Editing a nanobody against an actinomycete helix-turn-helix protein

The surface covered by the binder lay in the C-terminal half of the target, a helix-turn-helix domain-containing protein from Actinomycetes. It was made of helical segments and neighbouring loops, with a mixture of charged, polar and hydrophobic side chains. The binder was a nanobody (VHH) of 123 residues. All structures and binding effects described here are computed predictions, and they may be mistaken.

Target sequence: MAEQQRGRRAIEVGPTGETVAANIKRLRDRRGMTTRQLSGVLERAGRAIPASGITRMEKAERVVTADELTALAAALQVNPSALLLPLKDGPAELIEITGVGQVGAERAWDWMDGEMPIAEIKPGDPTGAILQFQVDARPAGRRLQLGVSDG

Starting nanobody sequence: QVQLQESGGGLVQAGGSLRLTCALSERASRAKTTGWFRQPPGKEREFVASLIRTGGITHYTDSVKGRFTISRDNAENTLYLQMNSLKTEDTAVYYCAAARRITLNDADRFDYWGQGTQVTVSS

Predicted structure:
């Protein structure tokens, strides 16, 4: 039945969704905010989320939409990457990302910053792969460029 | 305060090999890009090689491809330049450098520089 399938699929939260849930809770606690206080900040910013909705997000029982993600990041005074990735940066640490699988934490953060592709770069033209990635991922003023001495 | 310290330079005959070492401070060891530049006698400083820490991605100037290898140890506190099949035109002061951001070959993007080590290749 479409109603039954819709309900079950609507609750499914992947590894990135679980990371977002954990990060909302962590940051709200670090700010000393109740869910009601955070809900009030969001309402004043023009994107209301009820306190019960924030509780369900923190339990990974509700998805976080893209609009809600940016509103939550702003309300918690962080960037969206601080919600999307766990705070891991050790050279041997791995993280799980929805649609990607397990990747090194440093690669994940470089990817989230728009500096490196998430997929492993094949040895043929790794410089070109990085440059092409940044053409698609960053505005012109933020892109890596080859220096004049090489050219 | 010294962030990078080169060693291993010297006199070597053409066709020979030399390995340069760069000791990285803890601050410099966190750099996303490390590299080697050189200044030949009477010429401007030029790019030699760079290494992006994530994935160990290397970039070389054309004149050293296949002869030089940039690498870094597991502790990421020491950068190397293995120079094989040396030519007299490789004579230069070699500098190690580090950049806080991902970059390739643009010297203006490198934040920390060593003092340099002389490499002289005799015929």
């Amino acid at each position: 039945m479409a109603e039954q399938q819709r309900g079950r699929r609507a609750i499914e939260v992947g590894p990135t969704g679980e990371t977002v849930a954990a990060n909302i809770k962590r940051l709200r606690d670090r700010r000393g905010m109740t869910t009601r206080q955070l809900s009030g900040v969001l309402e004043r910013a023009g994107r209301a989320i009820p306190a019960s909705g924030i509780t369900r997000m923190e339990k990974a029982e509700r998805v976080v939409t893209a609009d809600e993600l940016t509103a939550l990041a702003a309300a918690l005074q962080v960037n969206p990457s601080a919600l999307l990735l766990p705070l891991k940066d050790g050279p041997a640490e791995l993280i799980e990302i929805t649609g990607v699988g397990q990747v090194g934490a440093e690669r994940a953060w470089d990817w989230m910053d728009g500096e490196m592709p998430i997929a492993e770069i094949k040895p043929g033209d790794p410089t070109g792969a990085i440059l092409q990635f940044q053409v698609d991922a960053r505005p012109a003023g933020r892109r890596l460029q080859l220096g004049v001495s090489d050219g | 305060q010294v962030q990078l310290q080169e060693s291993g330079g010297g006199l070597v005959q053409a066709g020979g090999s030399l390995r340069l070492t760069c000791a990285l401070s803890e601050r410099a060891s966190r750099a996303k890009t490390t590299g080697w530049f050189r200044q030949p006698p009477g010429k401007e400083r030029e790019f030699v090689a760079s290494l992006i820490r994530t994935g160990g991605i290397t970039h070389y100037t054309d004149s050293v491809k296949g002869r030089f290898t940039i690498s870094r140890d597991n502790a990421e506190n020491t950068l190397y330049l293995q120079m094989n099949s040396l030519k007299t035109e490789d004579t230069a002061v070699y500098y190690c450098a580090a950049a806080r951001r991902i970059t390739l070959n643009d010297a203006d993007r490198f934040d920390y520089w060593g003092q340099g080590t002389q490499v002289t290749v005799s015929s």

Residues are numbered sequentially along each chain, without an antibody numbering scheme. Each variant was made from the best design so far, called the template, and compared with it. Edits always refer to the nanobody. The first template was the starting sequence, which could not be placed reliably on the target.

Asp106Thr, in CDR3, was predicted to leave binding about the same. It replaced a negative charge with a small, neutral, branched side chain, but the nanobody still had no dependable position on the target, so there were no contacts to compare. The template was unchanged.

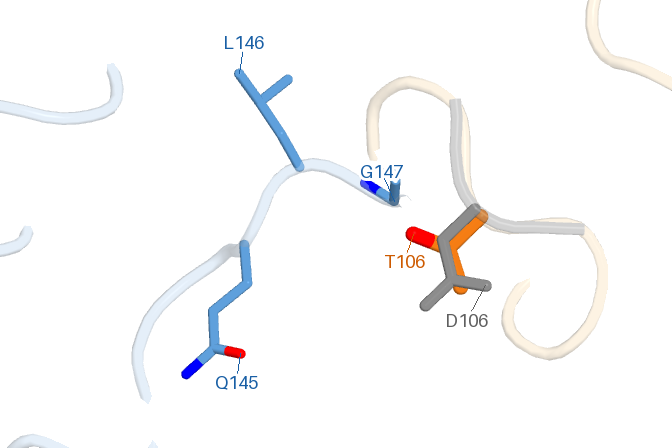
Asp106Thr near target Gln145, Leu146 and Gly147, with the old side chain in gray, the new one in orange and target residues in blue. Each close-up shows one of several predicted models, with close polar atoms joined by dashes; the text follows the consensus of the predictions, so the two can differ.

The Gly55Gln/Arg109Glu variant was predicted to bind more tightly, and a defined complex appeared. In CDR2, where glycine had offered no side chain, Gln55 lay against target Arg107, Met116 and Ile121 and hydrogen-bonded to the Ile121 backbone. Glu109, in CDR3, made no lasting contact with the target. The glutamine was the more visible contributor, but the charge reversal could have acted indirectly, and the two were not separated. Both edits entered the template.

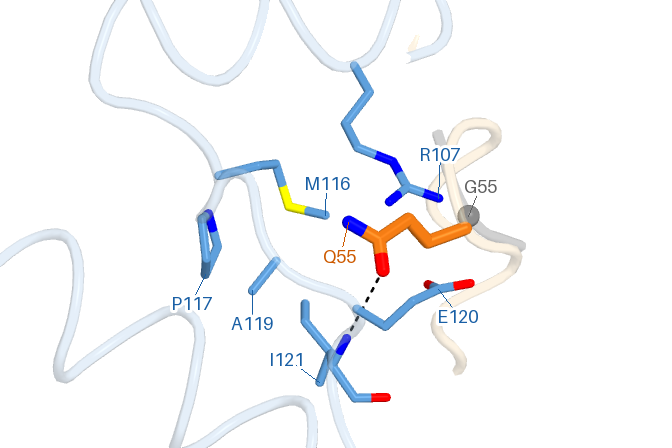
Gly55Gln with target Arg107, Met116, Ile121 and nearby residues.

For His59Asn/Asn105Lys the predicted effect was negative, and the placement became uncertain again. In the template, His59 of CDR2 had rested on target Thr127 and hydrogen-bonded to it, while Asn105 of CDR3 had touched target Leu146 and hydrogen-bonded to the backbone of Gly147. A shorter asparagine might not have reached the threonine, and a long, charged lysine might have fitted the backbone site poorly. Either could account for the loss, and neither was kept.

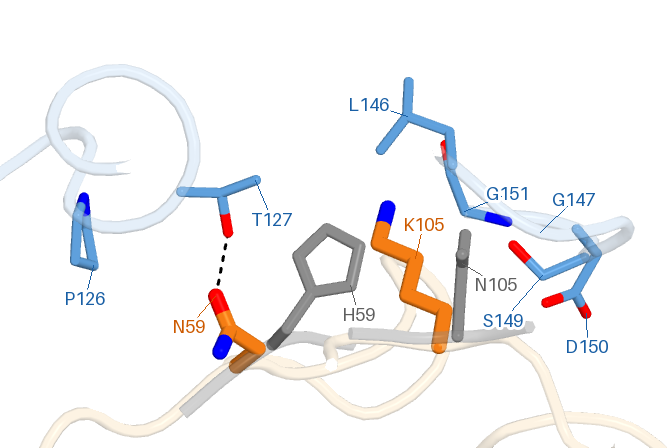
Asn105Lys and His59Asn with target Pro126, Thr127, Leu146, Gly147 and nearby residues.

Asp106Ala was predicted to be helpful. The aspartate had lain against target Gly147, whereas the alanine sat against Gln145 and Leu146. Nanobody Glu109 now reached target Gln145 and hydrogen-bonded to its backbone, and Lys32 of CDR1 gained a salt bridge to target Asp113, although Gln55 lost touch with Met116. A small, uncharged side chain may have let CDR3 settle better along this target loop. Threonine had also removed the charge, without benefit, but it was larger and had been tried before there was a defined complex. Ala106 was carried forward.

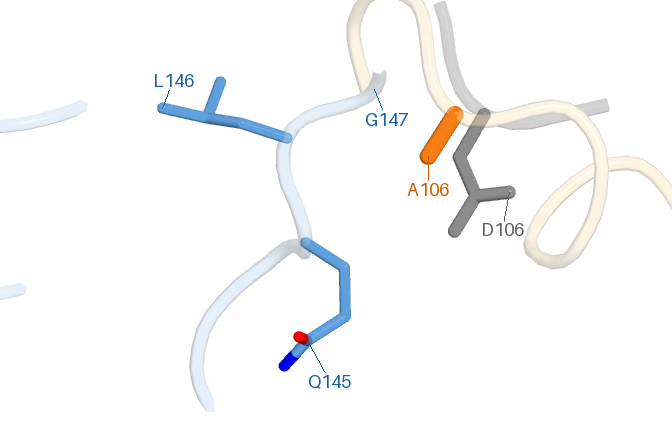
Asp106Ala beside target Gln145, Leu146 and Gly147.

With Arg53Pro/Leu104Ile, the nanobody was predicted to bind much more weakly and could no longer be positioned with confidence. Arg53 of CDR2 had formed a salt bridge with target Glu106, and Leu104 of CDR3 had nestled among target Thr127, Leu131 and Leu144. Proline cannot form that bridge and also restricts the backbone. Isoleucine is as hydrophobic as leucine but branches closer to the main chain, which could have spoiled the fit. The damage could not be divided between the edits, and both were dropped.

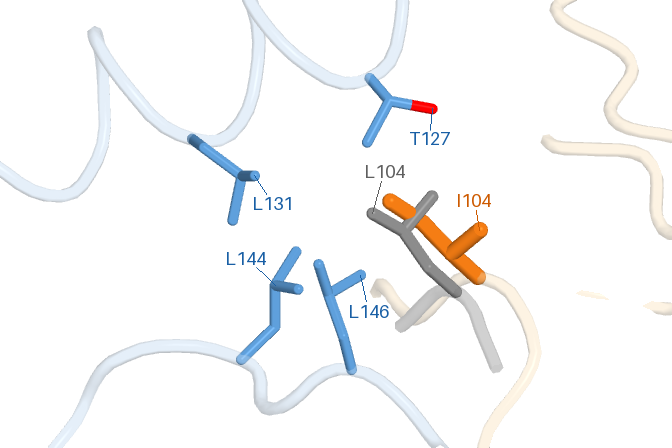
Leu104Ile with target Thr127, Leu131, Leu144 and Leu146.

Thr54Val/Ile102Val had a positive predicted effect. Thr54, in CDR2, had touched target Glu106 and hydrogen-bonded to Asp110. Valine, similar in shape but without the hydroxyl, lay against Glu106 and Arg107. Nanobody Gln55 gave up its bond to the Ile121 backbone, took over as partner to Asp110 and regained contact with Met116. In CDR3, Val102 did what isoleucine had done, touching target Glu115 and Met116 and hydrogen-bonding to Glu115 through its own backbone. The gain might have come from the rearranged CDR2 contacts or from an easier fit at 102. This variant became the template.

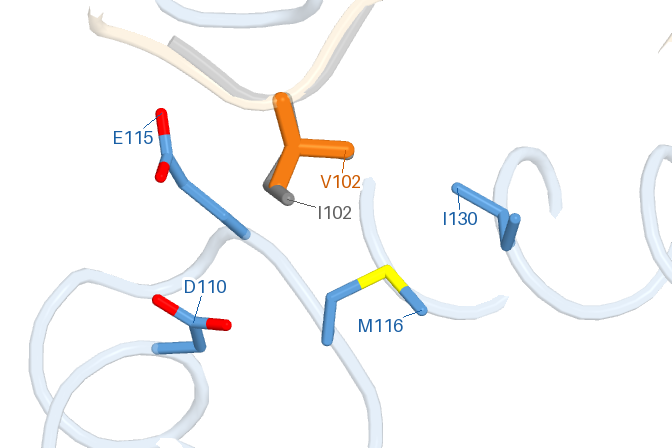
Ile102Val with target Asp110, Glu115, Met116 and Ile130.

Lys32Arg/Leu104Arg was predicted to be very harmful, leaving no reliable binding arrangement. Lys32 had made salt bridges to an acidic cluster on the target, formed by Asp110, Asp113 and Glu115. Arginine retained the charge, but its broad, flat head might not have fitted the same spot. The other edit put a charge where Leu104 had met the hydrophobic target residues Leu131 and Leu144. That seemed the likelier problem on chemical grounds, though it was not tested alone. The template stayed as it was.

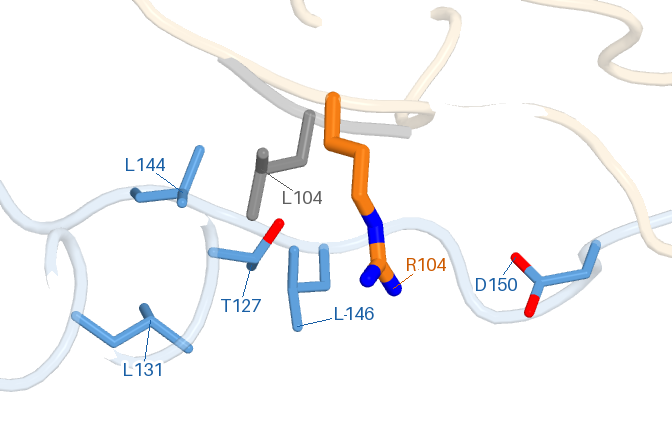
Leu104Arg with target Thr127, Leu131, Leu144, Leu146 and Asp150.

Weaker binding was predicted for Arg53His/Leu104Phe. His53 still hydrogen-bonded to target Glu106, but the salt bridge was gone. Phe104 spread beyond Leu131 and Leu144 to target Thr127, Ile130 and Leu146, and nanobody Ala106 also touched Leu146. Meanwhile Gln55 left target Asp110 and returned to Ile121. Broader hydrophobic contact was therefore not enough to improve this variant. The lost charge pair, or a shift forced by the larger ring, could have outweighed it. Neither edit was retained.

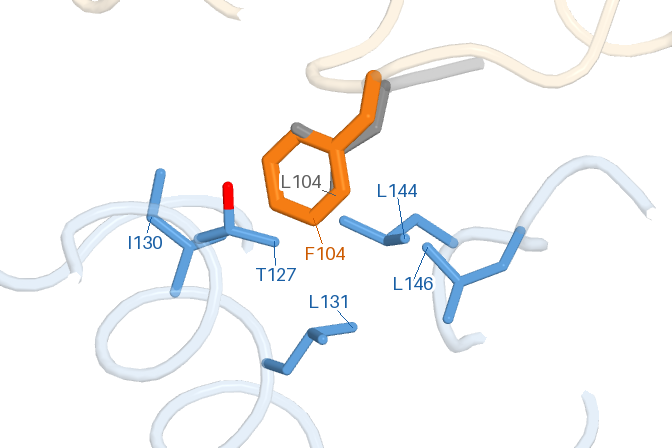
Leu104Phe with target Thr127, Ile130, Leu131, Leu144 and Leu146.

Val102Trp, made alone, had a large negative predicted effect, and the model no longer settled on a placement. Valine had fitted against target Glu115 and Met116 while its backbone bonded to Glu115. Since valine and isoleucine had both been accommodated, the bulky indole was probably too large to let the main chain approach so closely. Val102 remained.

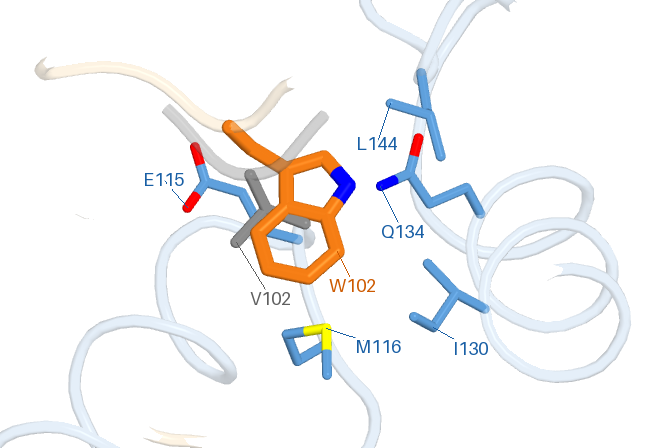
Val102Trp with target Glu115, Met116, Ile130, Gln134 and Leu144.

The CDR2 edit Ile57Gln was predicted to weaken binding. Isoleucine had covered a nonpolar patch formed by target Ile121, Pro126 and Ile130, of which glutamine reached only Ile121. Nanobody Gln55 also lost its hydrogen bond to Asp110, and a new contact between nanobody Asp62 and target Gly151 evidently did not compensate. A polar amide appeared to be a poor match for this patch, and the edit was discarded.

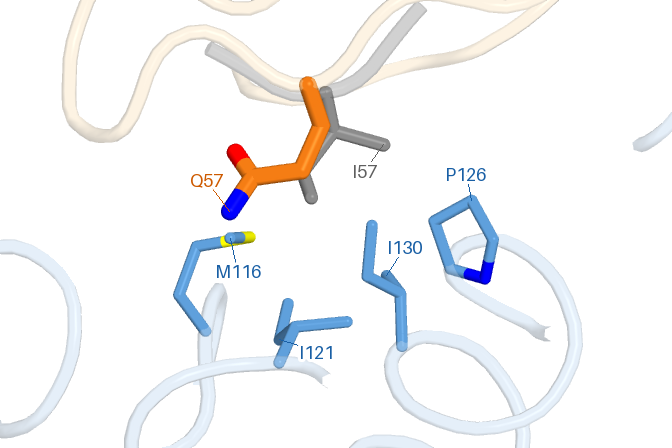
Ile57Gln with target Met116, Ile121, Pro126 and Ile130.

The CDR3 pair Thr103Asn/Ala106Trp was predicted to be harmful. Position 103 only grazed the target, at Leu144 and Gln145 before the edit and at Gln145 afterwards. Trp106 extended the alanine's contact with target Gln145 to Leu146 and Gly147, and nanobody Leu104 also reached Leu146. However, Glu109 lost its hold on target Leu144 and Gln145, including the backbone hydrogen bond. The tryptophan may have made its contacts at the expense of that neighbour, although an effect of Asn103 could not be excluded. The pair was set aside.

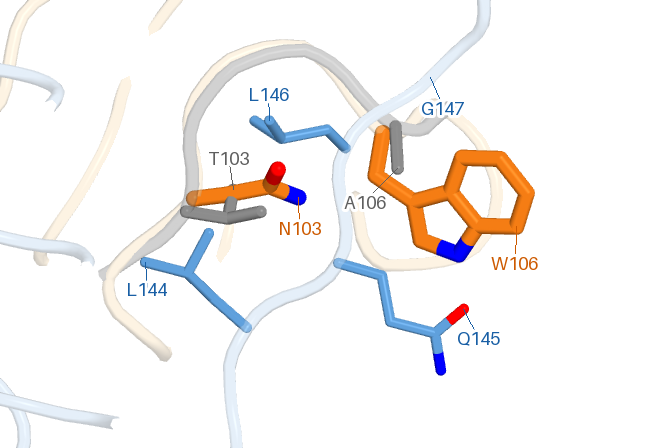
Ala106Trp and Thr103Asn along target Leu144, Gln145, Leu146 and Gly147.

Arg101His/Phe110Tyr, also in CDR3, was predicted to bind more tightly. Arg101 had only brushed target Glu115 despite its complementary charge, while the more compact histidine lay against Glu115 and hydrogen-bonded to it. Neither phenylalanine nor tyrosine at 110 engaged the target consistently. Elsewhere, nanobody Ile57 lost contact with target Ile130, and Ala106 with Gln145. The histidine's new bond was a plausible source of the gain, but the tyrosine might have contributed by shaping the loop. Both joined the template.

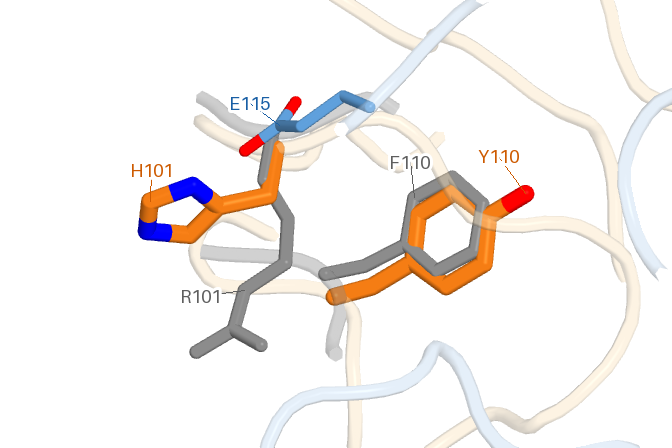
Arg101His and Phe110Tyr, shown with target Glu115.

The predicted effect of Gly55 restored together with aspartate at 105, Gln55Gly/Asn105Asp, was negative. Glycine gave up the glutamine's hydrogen bond to target Asp110 and its contact with Met116, leaving only a glancing approach to Arg107. Asp105 kept the hydrogen bond to the target Gly147 backbone but no longer sat snugly against that residue. Nanobody His59 lost its bond to Thr127, and Ile57 shifted from target Ile121 to Ile130. These losses suggested a loosened CDR2, though the added negative charge might also have mattered. The template was retained.

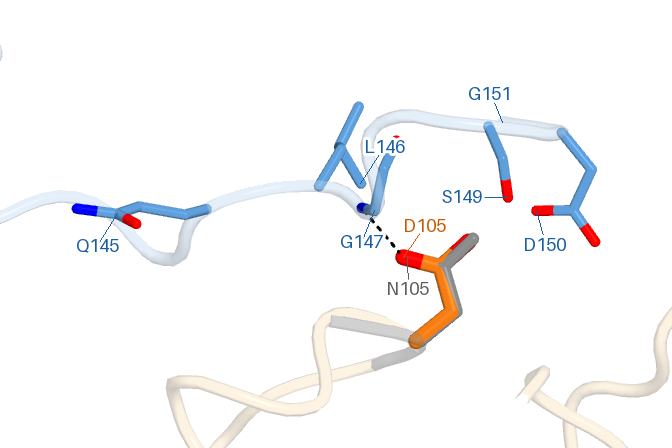
Asn105Asp with target Gln145, Leu146, Gly147 and nearby residues.

Gln55Gly/Val102Leu was predicted to bind far more weakly, with no trustworthy placement. It removed the side chain that had engaged target Asp110 and Met116, and altered the one beside Glu115 and Met116. The preceding variant had kept a defined complex with Gly55, so suspicion fell on Leu102, alone or in combination with the glycine. Leucine branches farther from the backbone than valine or isoleucine, and this site may be sensitive to shape as well as size. Neither edit was adopted.

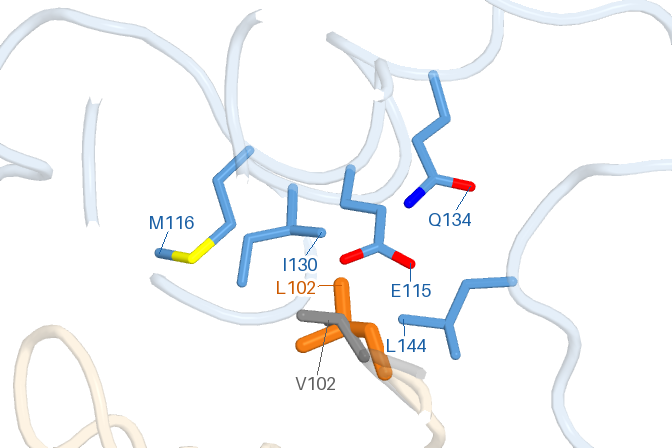
Val102Leu with target Glu115, Met116, Ile130, Gln134 and Leu144.

Ala31Leu/Ile57Val was predicted to be helpful. Position 31, in CDR1, had no persistent target contact with either side chain. Ile57 had touched target Ile121 and Pro126, and the smaller valine touched Pro126 and Ile130, remaining on the nonpolar patch that glutamine had covered poorly. This exchange of contacts did not clearly explain the gain, and an indirect effect of Leu31 was possible. Both edits were kept.

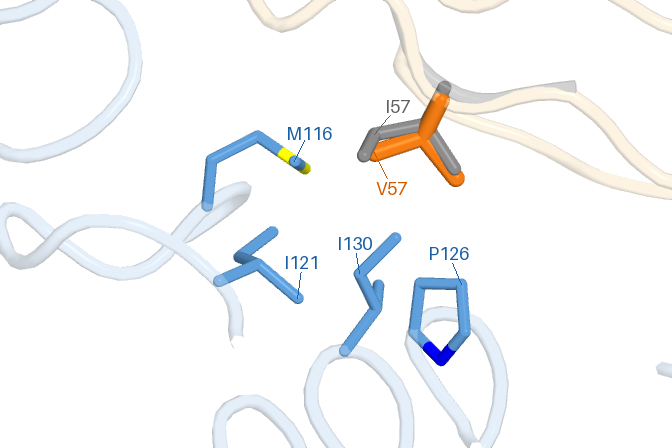
Ile57Val with target Met116, Ile121, Pro126 and Ile130.

That variant was the best design overall. It carried Ala31Leu/Thr54Val/Gly55Gln/Ile57Val/Arg101His/Ile102Val/Asp106Ala/Arg109Glu/Phe110Tyr, had a confidently modelled interface and was predicted to bind much more tightly than the starting nanobody.

Final nanobody sequence: QVQLQESGGGLVQAGGSLRLTCALSERASRLKTTGWFRQPPGKEREFVASLIRVQGVTHYTDSVKGRFTISRDNAENTLYLQMNSLKTEDTAVYYCAAARHVTLNAADEYDYWGQGTQVTVSS

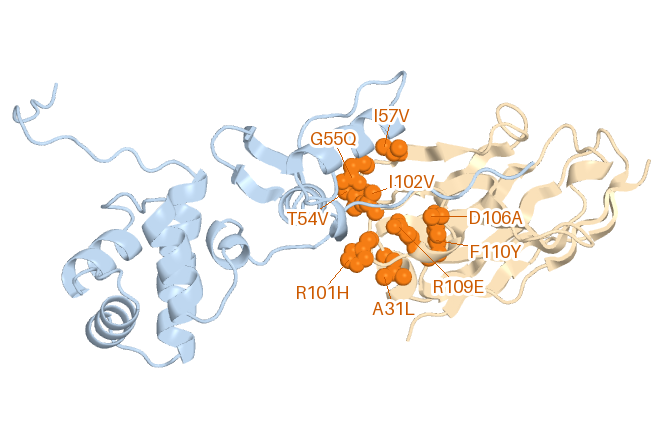
The whole final complex, with the target in pale blue, the nanobody in pale orange and the side chains that differ from the start as orange spheres.

Taken together, the predictions favored positive charges and hydrogen-bonding groups facing the target's acidic residues. Nanobody Lys32 paired with target Asp110, Asp113 and Glu115. Nanobody Arg53 and Arg30 both paired with target Glu106, and Arg30 also bonded to the Asp89 backbone. Gln55 and His101 of the nanobody supplied hydrogen bonds to target Asp110 and Glu115, respectively. Further polar links ran from nanobody His59 to target Thr127, and from Asn105 and Glu109 to the backbone of target Gly147 and Gln145.

For nonpolar contacts, the predictions favored side chains of modest size and particular shape. On the nanobody these were Val102 and Ile52 against target Met116, Leu104 against Thr127, Leu131 and Leu144, Val57 against Pro126 and Ile130, and Val54 beside Glu106 and Arg107, with a small alanine at 106. The clearest things to avoid, each tested alone, were tryptophan at nanobody position 102 and polar glutamine at 57. Paired edits also argued, less directly, against replacing Lys32, Arg53, Gln55, His59, Leu104 or Asn105, and against leucine at 102 or tryptophan at 106. Larger rings that touched more of the target did not improve predicted binding in variants that also lost salt bridges or hydrogen bonds.